# Redesigning a minibinder against a bacterial FMN reductase

The target, a bacterial FMN reductase: MKIIGLSGSIAGNKTRIAVNYTLKKIKELSPEMEVELVDLADYNMEFSDGRDYRDYTGDTKKLIEKLIQADAYVIGTPTYQSSIPGVLKNVFDLLPVDSFKDKVISIISTAGSEKHYLSAEYQLKPILYYMKAIVVPKYVFLEDKHYRAGEIVADEISFRLERLAQDTLDSIDSYKILLQRKEDSYDF

The starting 64-residue minibinder: GSRPFLNFDDYTDDEIQQMYQFALDLLDQYESPDGFYDDTEDDRAFIEILREAIEEFEAYLAEQ

Backbone model:
Amino acid sequence: MKIIGLSGSIAGNKTRIAVNYTLKKIKELSPEMEVELVDLADYNMEFSDGRDYRDYTGDTKKLIEKLIQADAYVIGTPTYQSSIPGVLKNVFDLLPVDSFKDKVISIISTAGSEKHYLSAEYQLKPILYYMKAIVVPKYVFLEDKHYRAGEIVADEISFRLERLAQDTLDSIDSYKILLQRKEDSYDF
Amino acid sequence: GSRPFLNFDDYTDDEIQQMYQFALDLLDQYESPDGFYDDTEDDRAFIEILREAIEEFEAYLAEQ
């Protein structure tokens, strides 16, 4: 079982820090889980032109192939212009539309101020639902004030990220049970 | 033909409550306007399985 933490920012490090913190907690709670941090800042991505991802080369194809192989995700997004970054939207445009089917996704949202706390609800969740993801309902919202010197320093945020890690694992397990019942019903 | 969703004796009451809440949240995701599915035969069948599972959880929890 592999969980990818996807950091959807190419500027700064706050989104990546929160995603990586959550992945570490997932690994502590479930030591057998394979976790991997994927930071969009490490990739030189092309814009989607509507072609199948396999027709691209380089970082574009490599990133999409890596993402498809995960069984679940922790997606971190900063807020750019009241929405998700264009670079993150581009990743979704490159993925096959059913890439998230039967996969649990939890969300971390970062922003400069609390005015944007609903951005993930209205701007990210609809995309993930369309792509058939099983979205963990509660996401964690972080502001600049929750960080100091490259670390998360707000205890309530650390607690919420630990709860998100547990909710991610619990959702994976609960969905497996439901999915097994669905597959068994097709045997009639 | 349905069979028991799961063996409730294998789980704690807290685990059963969590699985029940997960099933409710998942049903809401399918029925929400923002969480619309493709209305395929596969999706319709899964919603019925989900409703059946919720009923089994509710029956079990009502007897506790």

The site is largely helical. Target residues I134, Y175, I177 and L178 offer a hydrophobic surface, K101, K132, R181 and K182 supply positive charge, and a loop exposes backbone at A133 and V135. The binder meets these with two helices and adjoining loops. Throughout, residues numbered above 100 are the target's and the rest are the binder's.

Nothing here has been measured: structures and binding outcomes alike are computed predictions.

## Trial 1: R3K/M19F/F46M

Loop residue R3 has no stable partner, M19 in helix 1 grazes S174 and I177, and F46 in helix 2 lies against Y175, L178 and K182. Carrying these mutations, the binder is predicted to bind better than the starting design, and it becomes the running best.

K3 makes a backbone hydrogen bond to R181, F19 settles onto S174 and I177, and M46 keeps the old ring's partners. Fuller packing at 19 or flexibility at 46 could help, but this trial cannot separate them.

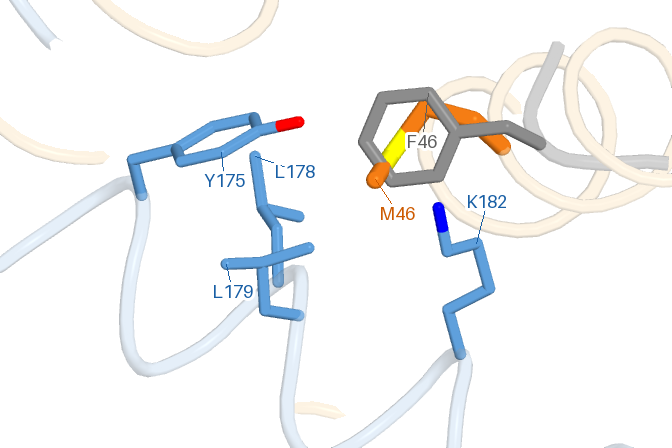
F46M beside target Y175, L178, L179 and K182, with the old side chain gray, the new one orange and target residues blue. Throughout, dashed lines are the polar contacts of just the one model drawn; only those that persist from model to model count as bonds in the text.

## Trial 2: F19Y/A45E

F19 rests on S174 and I177, and A45 in helix 2 on K182 and Y186. If you make both mutations, predicted binding stays about level, so neither is kept.

Y19 covers the same residues, while E45 gives up K182 and hydrogen-bonds to Y186. That bond may merely replace the one D42 loses to the same tyrosine.

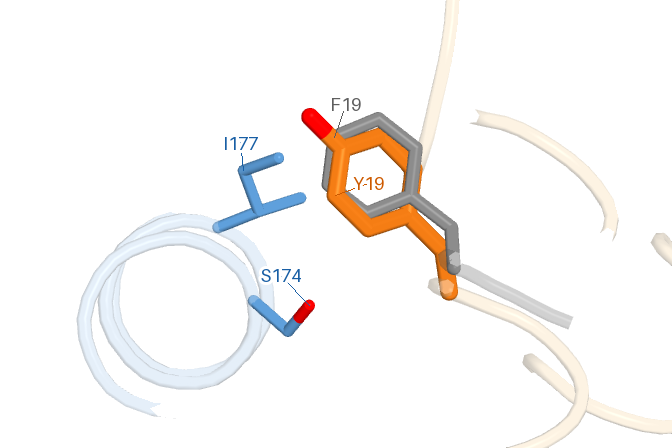
F19Y with target S174 and I177.

## Trial 3: K3D/D42Q

K3 has its backbone bond to R181, while D42 in helix 2 forms salt bridges with K101 and K182 and a hydrogen bond with Y186. The computed verdict is detrimental, and the running best stands.

D3 retains the backbone bond, but Q42 only brushes K182. A neutral amide cannot replace those salt bridges, which is the likelier cause, although the charge reversal at 3 may contribute.

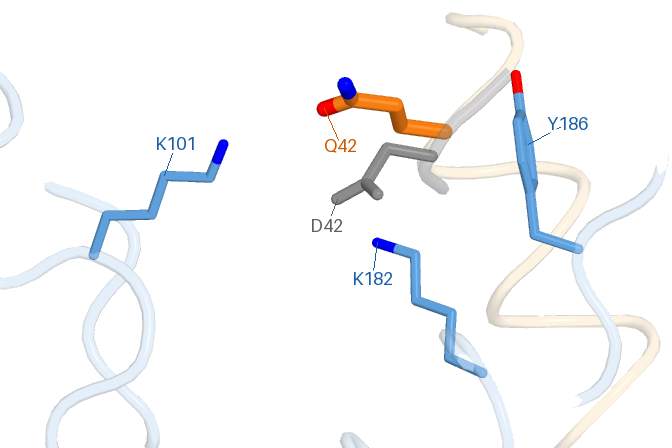
D42Q with target K101, K182 and Y186.

## Trial 4: L6T/F22H/F36Y

F22 in helix 1 nestles among I134, S171, S174, Y175 and L178. In the loops, L6 touches I177 and F36 touches Y129, K132 and I134. Compared with the running best, this variant is predicted to reduce affinity and is dropped.

T6 lets go of I177, H22 keeps only the serines, and Y36 only Y129. All three are more polar, and the lost hydrophobic contact probably explains the decline.

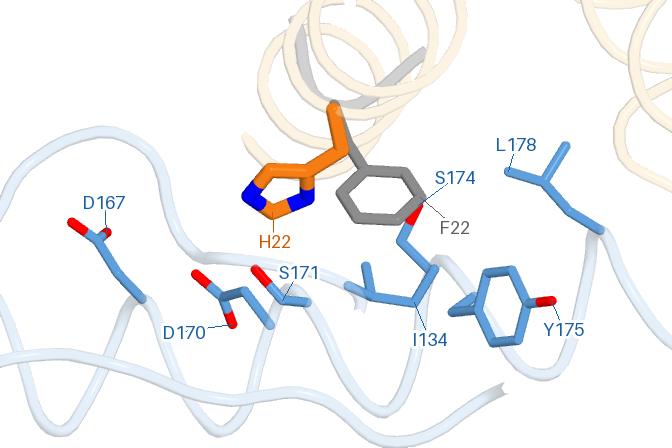
F22H amid target residues including I134, S171, S174, Y175 and L178.

## Trial 5: E41G/I49M

In helix 2, E41 skims Y186 and I49 leans on R181 and K182. The modeled complex suggests essentially unchanged binding, so the running best stays.

G41 makes no steady contact and M49 adds L178. That gain may be offset elsewhere, as F22 loses L178, A45 loses K182, and D38 loses its salt bridge to K132.

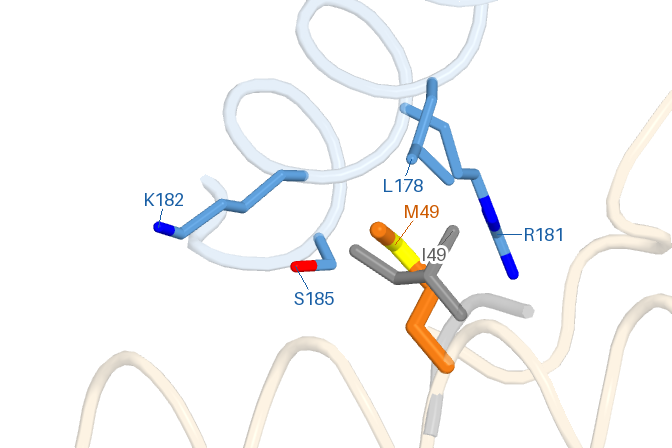
I49M with target L178, R181, K182 and S185.

## Trial 6: F5I/F36A

These loop phenylalanines cover separate patches: F5 meets I177, L178 and R181, and F36 meets Y129, K132 and I134. With both replaced, the binder is predicted to improve, and the mutations carry forward.

I5 keeps the same partners, while A36 hardly reaches Y129 and K132. The contacts do not explain the gain, though neither ring appears necessary.

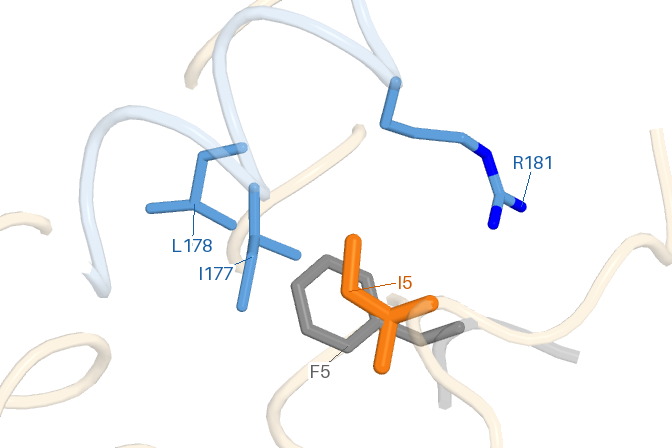
F5I with target I177, L178 and R181.

## Trial 7: D25L/E41W

D25 in helix 1 sits against P137, and E41 lies at the edge of Y186. If you make these mutations, predicted binding goes down, and both are discarded.

L25 still meets P137, and W41 now lies against Y186. Perhaps the added packing does not repay removing two acids near a lysine-rich site.

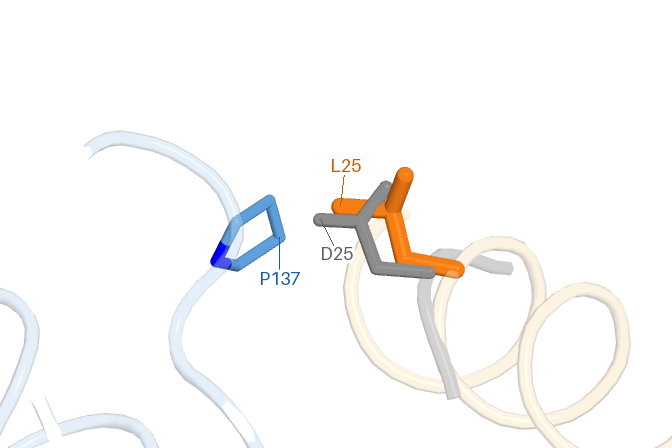
D25L with target P137.

## Trial 8: F19L/A45L

F19 contacts S174 and I177, and A45 contacts K182 and Y186. The predicted effect of the pair is inconsequential, and it is not adopted.

Both leucines keep their predecessors' partners. Y11 gains I177, but I5 loses I177 and L178, and M46 loses L178, so gains and losses may cancel.

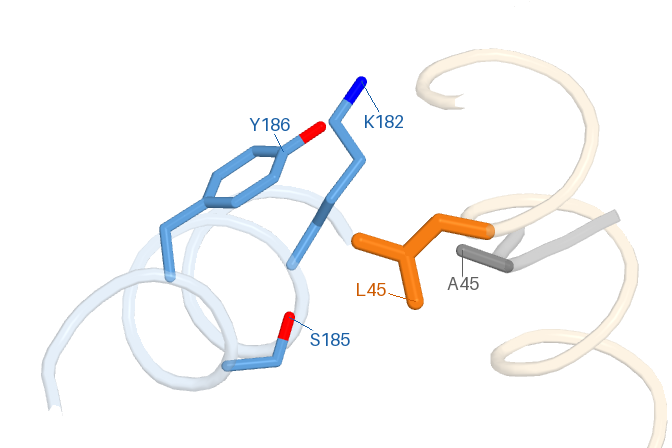
A45L with target K182, S185 and Y186.

## Trial 9: A45L/F57Y

A45 again starts against K182 and Y186, while F57, farther along helix 2, has no lasting target contact. This pair is predicted to enhance affinity and gives the new running best.

L45 extends to S185, Y57 just reaches I177, and I49 picks up L178 as I5 loses it. Helix 2 plausibly fits more snugly, but neither mutation can be credited alone.

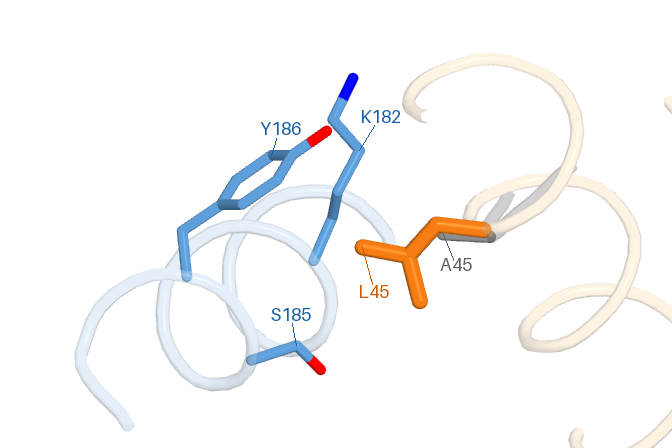
A45L beside target K182, S185 and Y186.

## Trial 10: F22Y/D42Q/D43N

F22 occupies the patch around I134 and Y175, D42 pairs with K101 and K182, and its helix neighbor D43 pairs with K132. Modeling suggests that these mutations loosen binding severely, and none is kept.

No reliable pose emerges, so new contacts cannot be described. Neutralizing two lysine partners while putting a hydroxyl into a largely hydrophobic patch is a plausible cause.

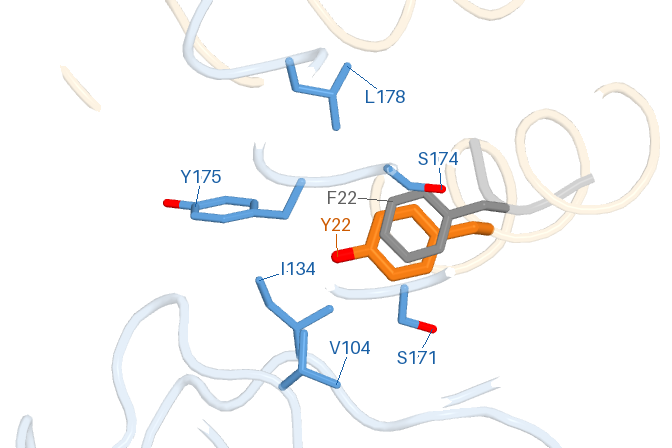
F22Y with target V104, I134, S171, S174, Y175 and L178.

## Trial 11: F22L/A36E/M46L

F22 and M46 share Y175 and L178, and A36 has a backbone hydrogen bond to K132. Carrying these mutations, the binder is predicted to be greatly impaired, so the running best holds.

L22 retains only I134 and S171, and L46 scarcely reaches Y175 and K182. E36 keeps the backbone bond and adds Y129 and Y130, apparently too little to make up for poorer central packing.

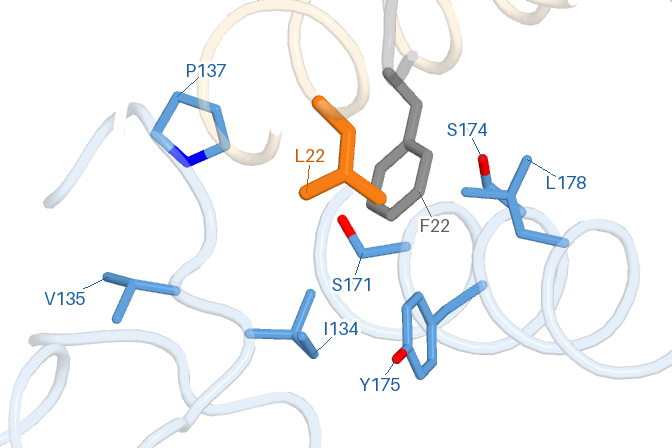
F22L amid target residues including I134, S171, Y175 and L178.

## Trial 12: Q29E/Y57L

Q29 in helix 1 rests on Y129 and hydrogen-bonds to the backbone of A133 and V135, while Y57 grazes I177. With both mutations, predicted binding falls, and they are set aside.

E29 stays on Y129 and hydrogen-bonds to it but loses the backbone bonds, and L57 leaves the target. Unlike glutamine, a charged glutamate cannot donate to a backbone carbonyl, which may explain part of the loss.

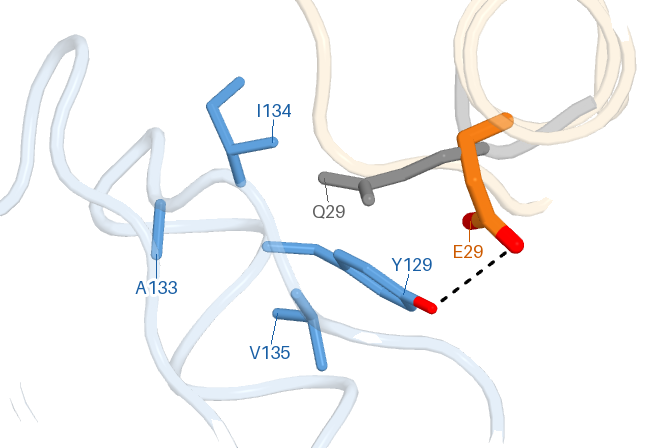
Q29E with target Y129, A133, I134 and V135.

## Trial 13: D38E/M46Y

Loop residue D38 forms a salt bridge with K132, and M46 fits against Y175, L178 and K182. The computed verdict is strongly detrimental, and the pair is rejected.

E38 loses the salt bridge, Y46 loses L178, and D42 parts from K101. A rigid, hydroxyl-bearing ring at 46 may disturb the nearby charge pairs, though E38 could share the blame.

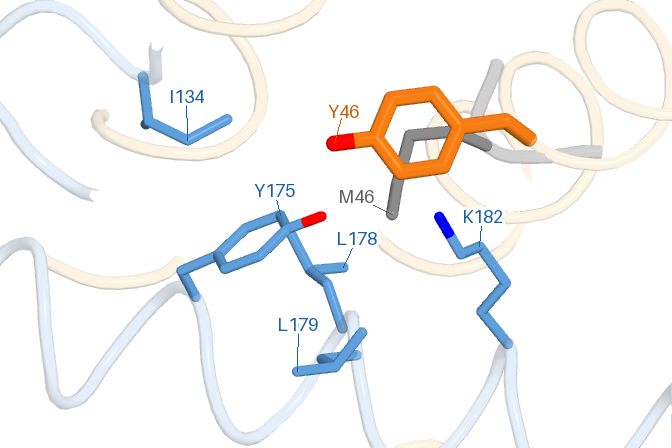
M46Y with target I134, Y175, L178, L179 and K182.

## Trial 14: F19L/D42I

F19 lies on S174 and I177, and D42 links K101, K182 and Y186. These mutations are predicted to reduce affinity sharply and are not retained.

L19 keeps both partners, whereas I42 makes only glancing contact with the lysines. Since F19L appears tolerated in trial 8, the missing carboxylate is the likely cause.

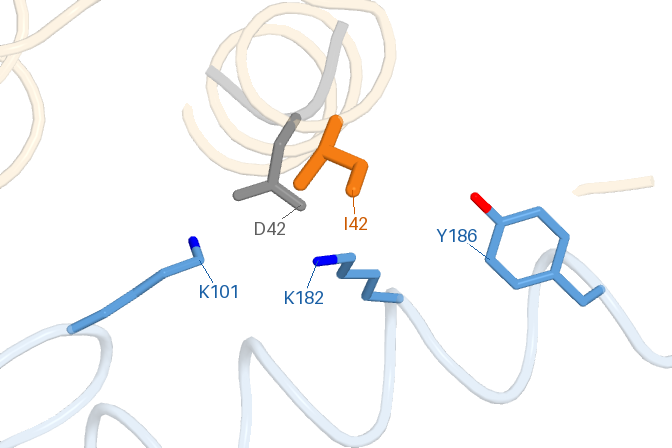
D42I with target K101, K182 and Y186.

## Trial 15: K3R/F19M

These mutations restore two starting residues. Here K3 has its backbone bond to R181 and a salt bridge to D184, and F19 still covers S174 and I177. The modeled complex suggests little change in binding, so K3 and F19 stay.

R3 keeps only the backbone bond, and M19 only I177. This points to F46M as the useful part of trial 1, although the background has since changed.

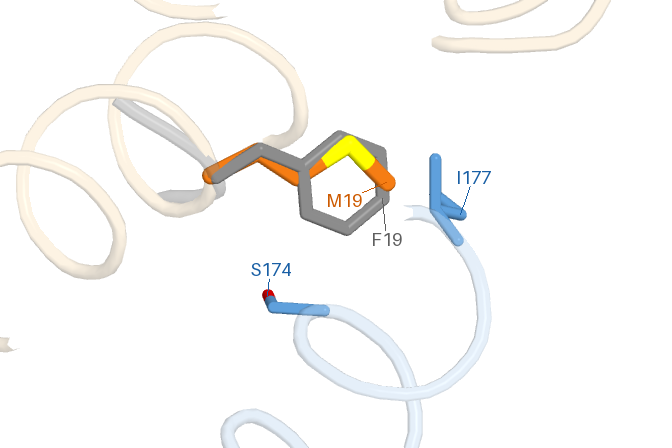
F19M with target S174 and I177.

## Trial 16: A36D/D43E

Both positions engage K132, A36 through a backbone hydrogen bond and D43 through a salt bridge. Carrying this pair, the binder is predicted to improve on the running best, and both mutations are kept.

Those bonds persist, and the longer E43 also lies along K101 and K132. Q29, S32 and D34 gain packing against V135, Y129 and P126 respectively, while F22 loses L178 and L45 loses S185. Extra reach and negative charge probably suit these lysines.

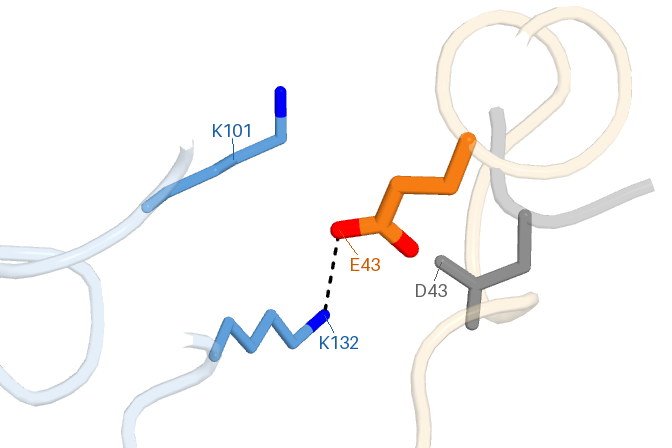
D43E with target K101 and K132.

## What this target wants

The best design overall comes from trial 16: GSKPILNFDDYTDDEIQQFYQFALDLLDQYESPDGDYDDTEDERLMIEILREAIEEYEAYLAEQ

It carries R3K/F5I/M19F/F36D/D43E/A45L/F46M/F57Y and is predicted to bind far better than the start, with a confidently modeled interface.

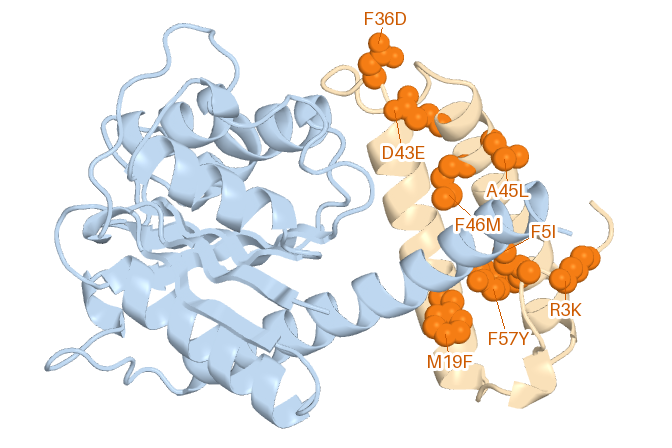
The final complex, with the target pale blue, the binder pale orange and side chains that differ from the start as orange spheres.

The predictions favor a hydrophobic center on the binder, with phenylalanine at 22 against I134 and Y175 and flexible methionine at 46 against Y175, L178 and L179. Aliphatic residues at 5, 6, 26, 45, 49 and 50 extend that surface. Around it, they favor aspartate at 42 for K101 and K182, glutamate at 43 together with aspartate at 36 near K132, and glutamine at 29 for the target's exposed backbone. Position 19 appears to accept several sizable, mostly nonpolar side chains.

The predictions disfavor removing the charge at 42, smaller or more polar residues at 22, leucine or tyrosine at 46, an acid at 29, and hydrophobic replacements for the acids at 25 and 41. Because every trial combines mutations, these single-position preferences remain inferences.